Antibody substitutions against the thiosulfate sulfurtransferase GlpE

Target, bacterial GlpE: MSTFKHLSVDQAQQLLQDDNCQIVDIRDQQSYSLNHIEGATHLHNENVAGFVDAADKNAPLIVYCYHGNSSQGAAQYFANQGFAEVYSMDGGFEQWRQLYPSVSDN

Starting antibody Fv, numbered sequentially along each chain: VH: QVQLLESGAVLARPGTSVKISCKASGFTFGEYGMHWVKQRPGQGLEWIGGNYNPIFPAMYDPKFQGRVTITADTSTSTVFMELSSLRSEDTAVYYCARDAEDSLDYWGQGTLVTVSS VL: DIQMTQSPSSLSASVGDRVTITCKASQDIRYDVSWYQQKPEKAPKSLIYYTDRLEDGVPSRFSGSGSGTDYTLTISSLQPEDFATYYCLQDYSIPLTFGGGTKVEIK

This is the structural model for those sequences.
Amino acid sequence: MSTFKHLSVDQAQQLLQDDNCQIVDIRDQQSYSLNHIEGATHLHNENVAGFVDAADKNAPLIVYCYHGNSSQGAAQYFANQGFAEVYSMDGGFEQWRQLYPSVSDN
Amino acid sequence: QVQLLESGAVLARPGTSVKISCKASGFTFGEYGMHWVKQRPGQGLEWIGGNYNPIFPAMYDPKFQGRVTITADTSTSTVFMELSSLRSEDTAVYYCARDAEDSLDYWGQGTLVTVSS
Amino acid sequence: DIQMTQSPSSLSASVGDRVTITCKASQDIRYDVSWYQQKPEKAPKSLIYYTDRLEDGVPSRFSGSGSGTDYTLTISSLQPEDFATYYCLQDYSIPLTFGGGTKVEIK
């Protein structure tokens, strides 16, 4: 039975140096567009199935939200879909943006 | 105005099921988690489960796993909790609450479920 | 599961007193604590989130502090409307867990 692990913002920053690490943002579209972690895929109702179908399920997956709470449920969902190494990032984007760079679609 | 309006009080017999609802208004339903919290008469608060939406299933406290099902209807902005195999200790007020990721910032008025033989 | 040990379970105090309520988590919860006030036959009301941030409309006599496993809610000058039961909640790890509650009674 697969489950997810907790990941600090600092640990996430280190893990993202790995070329095959995947990262997804489950916040709303406006929040993502304003500011998000570079390389993060925005997930929503219309694209989550496609992401699961196309993703490398053996590569690390980081899931983040605003503060690290709702990303835990999403991370467990991905673990149940066969992702072997899934993390929920503690502190979410709000902690990330205090310590590390982010990008905007604007 | 954020509002969470729960369904009315229920009187149920042991061994049956109950399904209660929580209708949300005043915010974009899909942007917030929704949780259910139990409070027995004269007792403290107990988290049952939560984390809304049709693509990420609810998470549950293991004490309720297998007896509780939390679902949502995004077209009506309504969250449901169904509790099966009712027992006397299930007599409680059941609150829905919105998760703003920092806190459970808005709460329903509570639904009293009374289980009696 | 993370245990939240809240103390005291009840207290009596006079109007104007400083009241301190503590929650101790069974492991580090990284500031993911919130505090709720509940009056008889009412839904809980959120007071403080992320350890020390006040919800909108909450009087400034309420404050929070803490780190690691130890967190505190303080009422600096107790008012008659503050008699209620107070709960902490950790939301660092699923399942979410509440403290056992602190009933504050006004003398």

Every structure and outcome here comes from computational prediction, and none has been measured in an assay.

Round 1. H:A100E, L:Y50S and L:Y92L go in together (H: and L: mark the antibody's heavy and light chains; unprefixed residues are the target's). H:A100 in CDR-H3 grazes H67, and L:Y50 in CDR-L2 has no consistent partner. L:Y92 in CDR-L3 lies against H6 and D90, hydrogen-bonding to D90 and, through its backbone, to Q72. The variant is predicted to bind less avidly than the starting design, which remains the current lead. No reliable pose emerges, so the cause is unclear, although leucine cannot replace tyrosine's side-chain hydrogen bond.

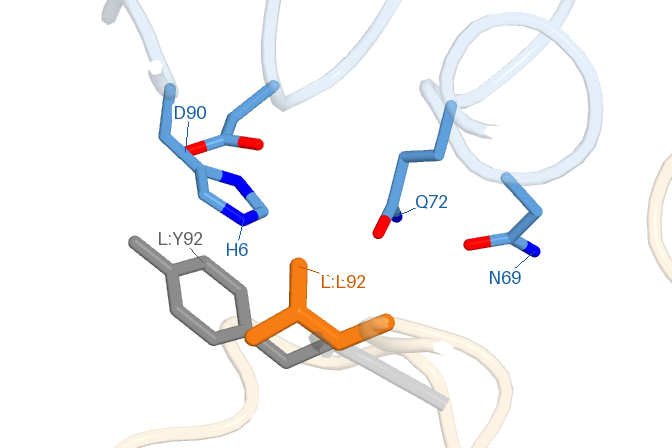
L:Y92L beside H6, N69, Q72 and D90, with the old side chain gray, the new one orange and target residues blue. Here and below, any dashes link polar atoms that lie close in one sampled model; some don't hold up in repeat predictions, and the text doesn't count them.

Round 2. H:E101G removes a CDR-H3 glutamate that rests against C65, Y66 and H67 and hydrogen-bonds to S70 and the backbone of Y66 and H67. Predicted affinity decreases, and the lead stands. Glycine only brushes H67 and N69, probably leaving this loop's backbone without a useful hydrogen-bond acceptor.

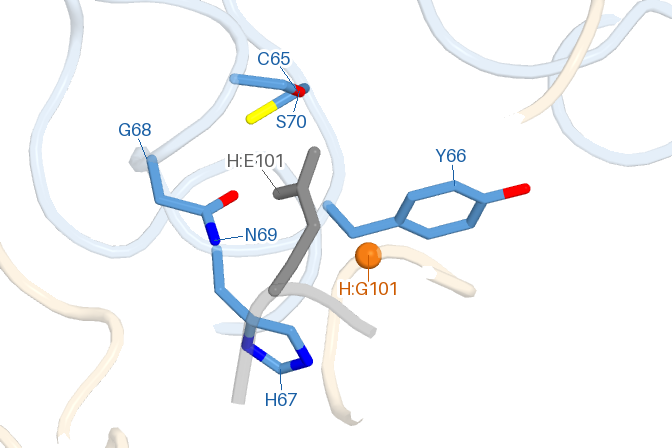
H:E101G beside target residues C65 through S70.

Round 3. H:A100W alone puts a large ring in place of the alanine at the edge of H67. Modelled binding drops, and the substitution is discarded. The complex cannot be placed with confidence. Since the glutamate variant also fared poorly, this position may have little room for more than a small side chain.

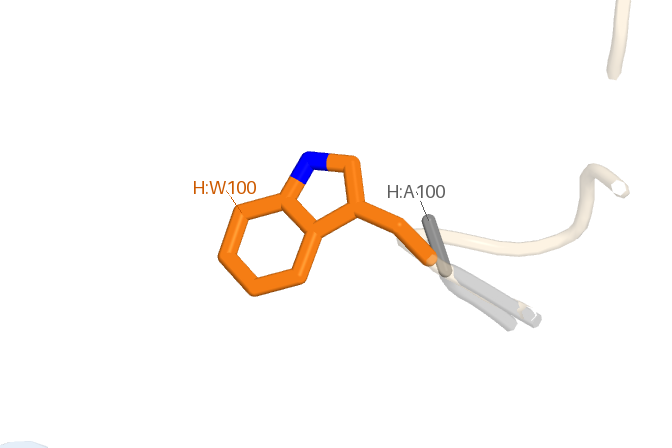
H:A100W laid onto the earlier design's pose, with no target residue close enough to draw.

Round 4. H:I55L is paired with L:S93H. H:I55 in CDR-H2 contacts H44, N45 and V48, while L:S93 in CDR-L3 only skims H6 and Q72. In prediction the pair outperforms the current lead and replaces it. H:L55 keeps H44 and N45, and H:F56 picks up V48. L:H93 rests on H6 and hydrogen-bonds to both H6 and D90, while L:R30 gains a hydrogen bond to Q95. Histidine's longer reach to polar partners is a plausible explanation, but neither substitution is tested alone.

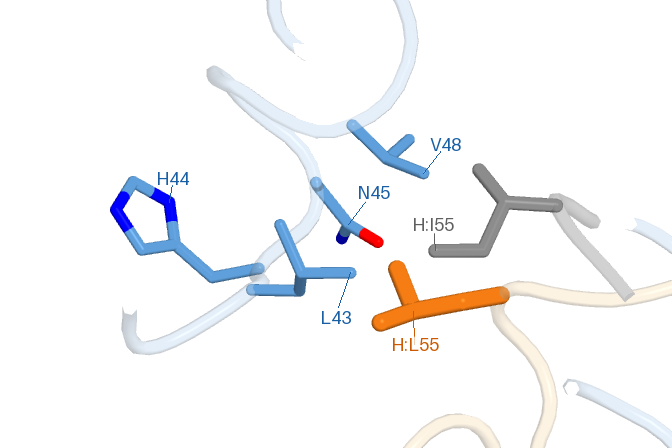
H:I55L beside L43, H44, N45 and V48.

Round 5. L:H93K exchanges the histidine bonded to H6 and D90 for lysine. This variant is expected to bind less avidly than the current lead, so histidine stays. Lysine still touches H6 but makes neither hydrogen bond, and H:F56 loses V48. A positive charge near D90 seems a poor substitute for a rigid ring that can both donate and accept hydrogen bonds.

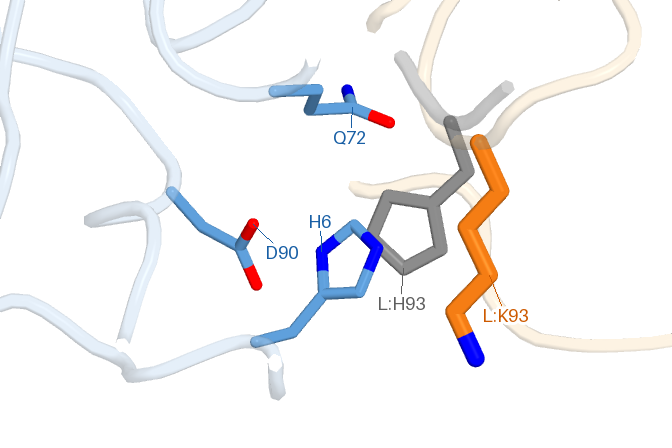
L:H93K beside H6, Q72 and D90.

Round 6. H:Y52H alters the CDR-H2 residue lying against N69 and S70 on a target helix. Computed affinity increases greatly, and this becomes the current lead. Histidine touches the same residues, while H:F56 loses V48 and H:E101 loses its hydrogen bond to S70. The contacts do not explain the gain; perhaps a smaller polar ring fits this spot more comfortably.

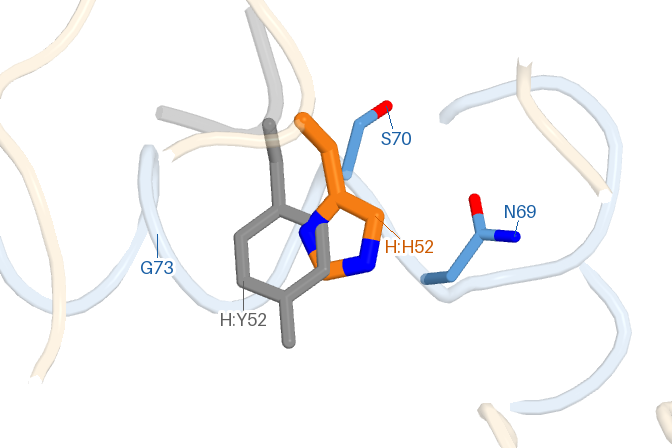
H:Y52H beside N69, S70 and G73.

Round 7. H:F56V shrinks the CDR-H2 phenylalanine that nestles among I26, A74, Y77 and F78. Predicted binding drops sharply, and the lead is unchanged. No dependable pose is found. Valine is hydrophobic too, but is probably too short to fill this largely nonpolar patch.

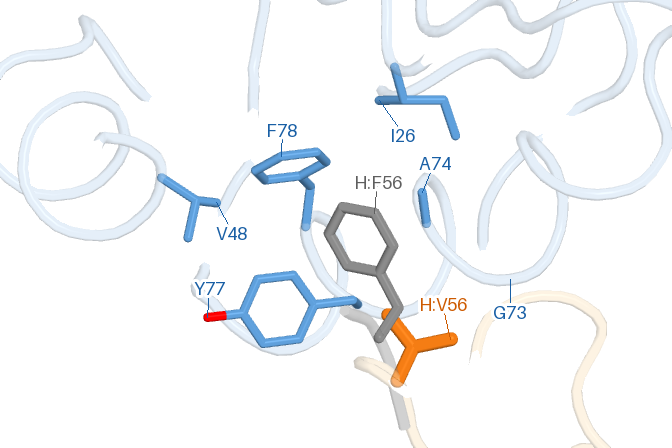
H:F56V beside I26, V48, G73, A74, Y77 and F78.

Round 8. H:N53G is combined with L:Y92L. H:N53 in CDR-H2 lightly touches I26 and S70, and L:Y92 now rests against D90 with its backbone bonded to Q72. The pair falls far short of the current lead in prediction and is set aside. Glycine has no lasting contact, whereas leucine preserves both of tyrosine's. Elsewhere, H:D102 gains contact with H67, but L:R30 leaves Q95 and L:H93 no longer sits against D90. A looser CDR-H2 or a shifted light chain could be responsible.

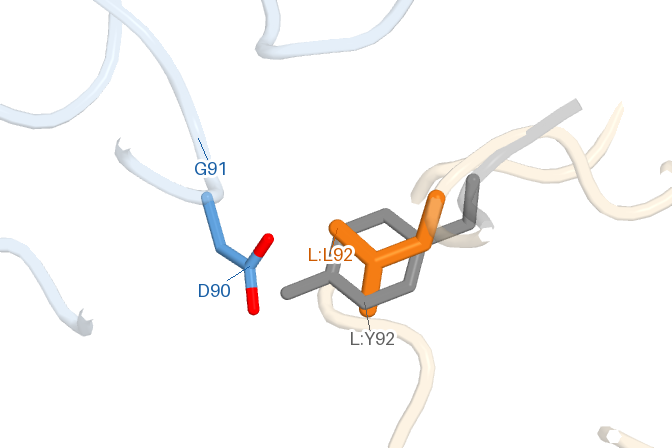
L:Y92L beside D90 and G91.

Round 9. H:L55Y and H:F56G change neighbors in CDR-H2, the leucine touching H44, N45 and V48 and the phenylalanine touching I26, A74, Y77 and F78. The variant is predicted to bind far less avidly than the current lead and is not kept. Neither new residue holds the target, and H:M59 loses G73. A ring at H:55 apparently cannot make up for one removed from H:56.

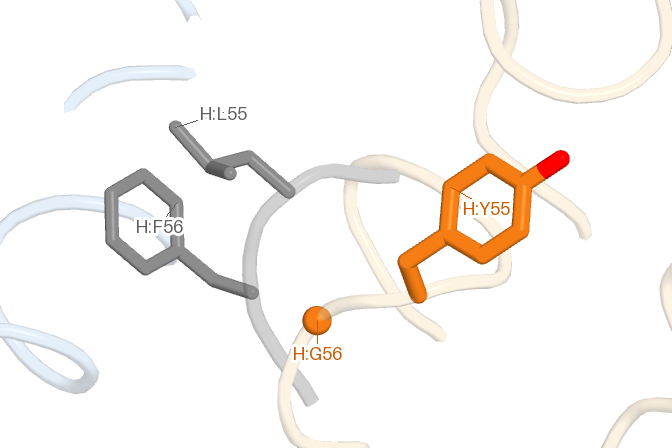
H:L55Y and H:F56G, with the old binder laid onto the new pose and no target residue close enough to draw.

Round 10. H:F56L and L:Y50F replace the ring in the nonpolar patch and a tyrosine that now leans on H67. Expected affinity decreases steeply, so both are dropped. L:F50 maintains the H67 contact, but H:L56 reaches only A74. The lost packing with I26, Y77 and F78 is the likelier cause, consistent with valine's result, though the missing hydroxyl at L:50 may contribute.

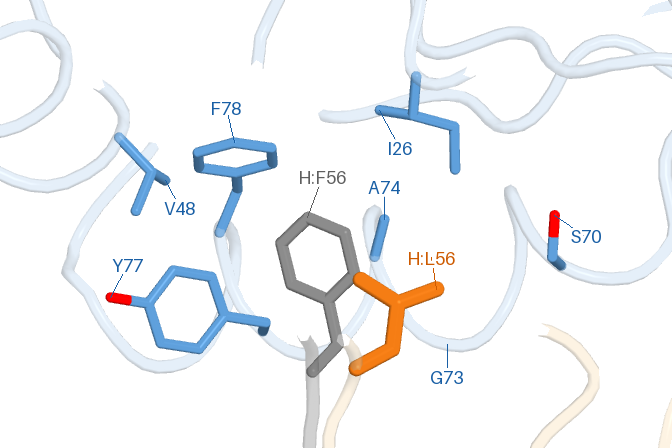
H:F56L beside I26, V48, S70, G73, A74, Y77 and F78.

Round 11. H:P57R and L:Y50S replace a CDR-H2 proline resting on Y77 and the tyrosine against H67. Modelled binding falls a long way, and the lead stands. The pose is too uncertain to read. Proline may brace the loop that presents H:F56, and serine offers H67 no ring, but the effects cannot be separated.

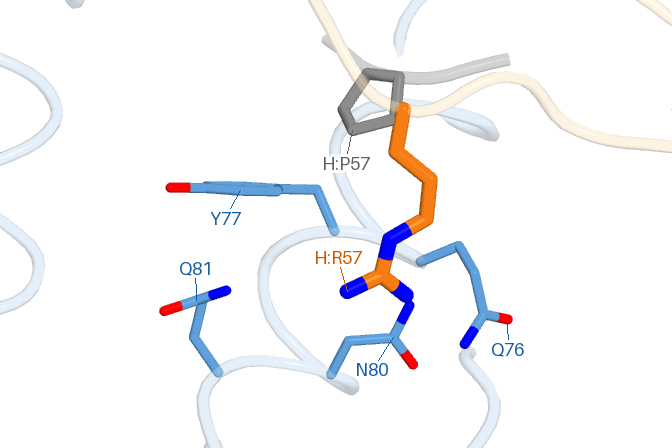
H:P57R laid onto the earlier design's pose, near Q76, Y77, N80 and Q81.

Round 12. H:E101S, L:R30S and L:H93S each introduce serine. H:E101 now contacts Y66, L:R30 in CDR-L1 touches and hydrogen-bonds to Q95, and L:H93 does the same with H6 and D90. The set is computed to underperform the current lead badly and is discarded. The serines merely graze H67, Q95 and Q72, respectively, and L:I94 loses its hold on Q72. New hydrogen bonds from H:N53 to the I26 backbone and from L:Y92 to D90 do not compensate. Serine is probably too short to span these gaps.

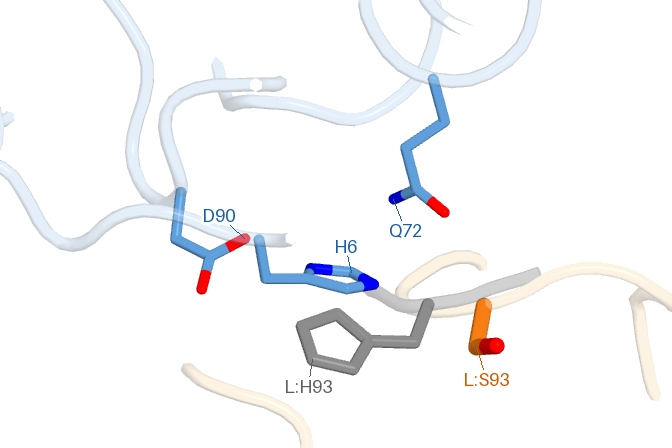
L:H93S beside H6, Q72 and D90.

Round 13. H:L55T, H:M59Y and L:Y92H arrive together. H:L55 contacts H44, N45 and V48, H:M59 in CDR-H2 lies along G73 and Q76, and L:Y92 meets D90 and Q72. Binding is predicted to be much less avid, leaving the lead in place. Threonine hydrogen-bonds to N45 but gives up H44 and V48, H:Y59 retains only G73, and L:H92 only the backbone bond to Q72. Packing is also lost between L:H93 and D90 and between L:R30 and Q95. These losses seem to outweigh new contacts elsewhere with F4, I26 and V48.

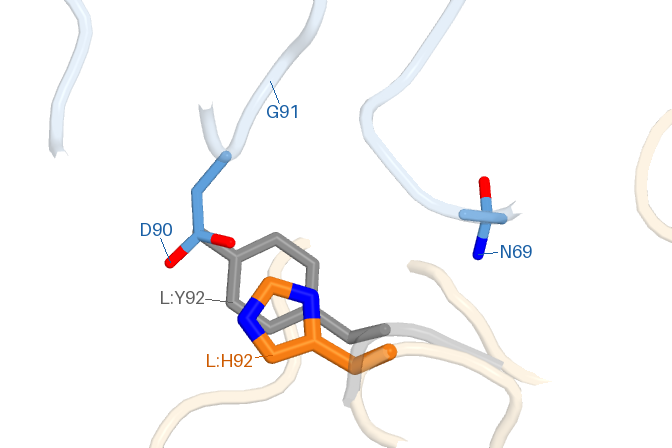
L:Y92H beside N69, D90 and G91.

Round 14. H:N53D, H:F56Y and L:R30L change the asparagine skimming I26 and S70, the ring among I26, A74, Y77 and F78, and the arginine bonded to Q95. Predicted affinity increases, and all are carried into a new lead. Aspartate touches as lightly as asparagine did. Tyrosine lies along G73, A74 and Y77, leucine rests on Q95 without a hydrogen bond, and H:D102 gains packing against H67. Keeping an aromatic ring probably preserves the fit against the helix, but the gain cannot be assigned to any one substitution.

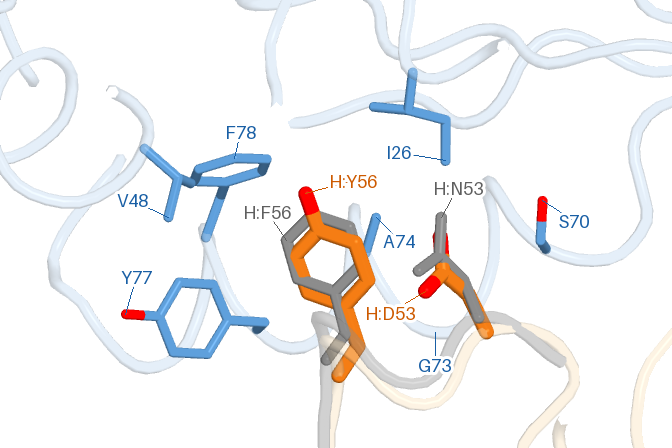
H:F56Y and H:N53D beside I26, V48, S70, G73, A74, Y77 and F78.

Round 15. H:H52R and L:Y50K replace the histidine against N69 and S70 and the tyrosine against H67. Computed binding drops heavily, and neither is retained. Arginine keeps histidine's partners, but lysine scarcely reaches H67, and H:D102 loses both its hydrogen bond and its packing there. Long, positively charged side chains may disturb the arrangement around H67.

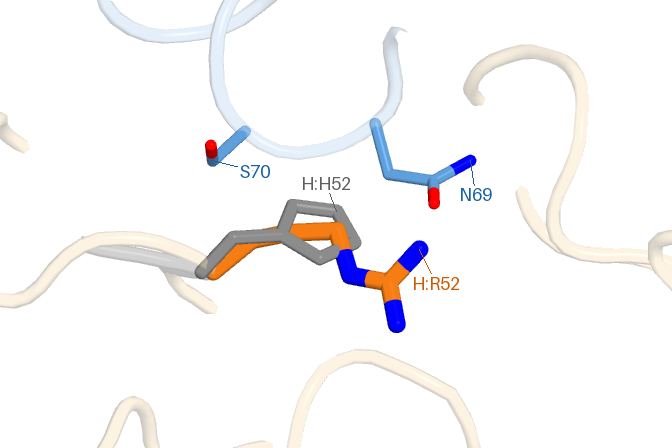
H:H52R beside N69 and S70.

Round 16. L:R53K changes a CDR-L2 arginine that has no stable target contact. The variant is predicted to match the current lead, which keeps its place. Lysine also stays off the target, so a charge-preserving swap presumably matters little here.

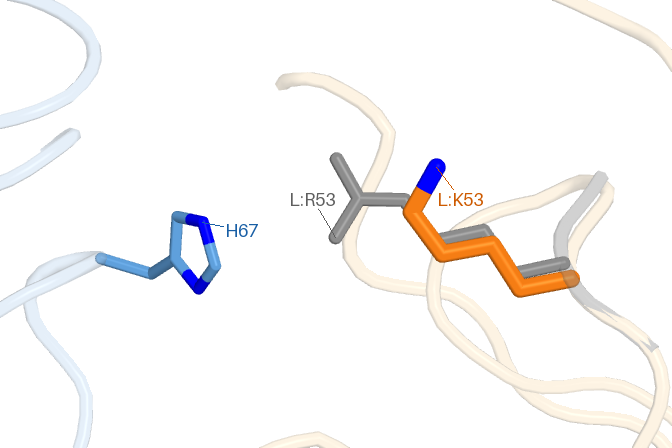
L:R53K, with H67 drawn.

The best design overall comes from round 14 and carries H:Y52H, H:N53D, H:I55L, H:F56Y, L:R30L and L:S93H. It has a confidently modelled interface and is predicted to bind far better than the start.

Its sequence: VH: QVQLLESGAVLARPGTSVKISCKASGFTFGEYGMHWVKQRPGQGLEWIGGNHDPLYPAMYDPKFQGRVTITADTSTSTVFMELSSLRSEDTAVYYCARDAEDSLDYWGQGTLVTVSS VL: DIQMTQSPSSLSASVGDRVTITCKASQDILYDVSWYQQKPEKAPKSLIYYTDRLEDGVPSRFSGSGSGTDYTLTISSLQPEDFATYYCLQDYHIPLTFGGGTKVEIK

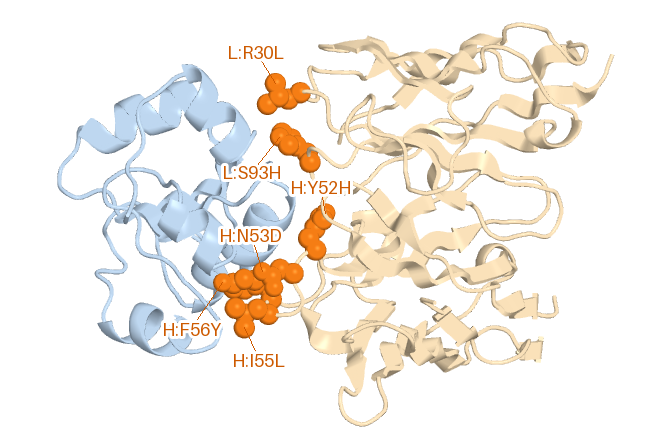
The whole final complex, with the target pale blue, the antibody pale orange and side chains that differ from the start as orange spheres.

Along the target helix running from N69 to F78, the predictions favor a compact histidine at H:52 against N69 and S70, and an aromatic ring at H:56 against A74 and Y77. H:P57 and H:M59 continue that packing, with H:L55 beside N45. L:D32 and L:D91 hydrogen-bond to N69, and the backbones of L:Y92 and L:I94 to Q72.

At H6 and D90, the predictions favor a hydrogen-bonding histidine at L:93, with tyrosine beside it at L:92. Around H67, the favored design keeps L:Y50 and H:D102, along with a small residue at H:100 and glutamate at H:101. Leucine at L:30 suffices against Q95.

The clearest things to avoid, each predicted to weaken binding on its own, are valine at H:56, tryptophan at H:100, glycine at H:101 and lysine at L:93. Other nonaromatic residues at H:56, replacements for L:Y50 or L:Y92, and arginine at H:52 or H:57 also look unfavorable, though that evidence comes only from combined substitutions.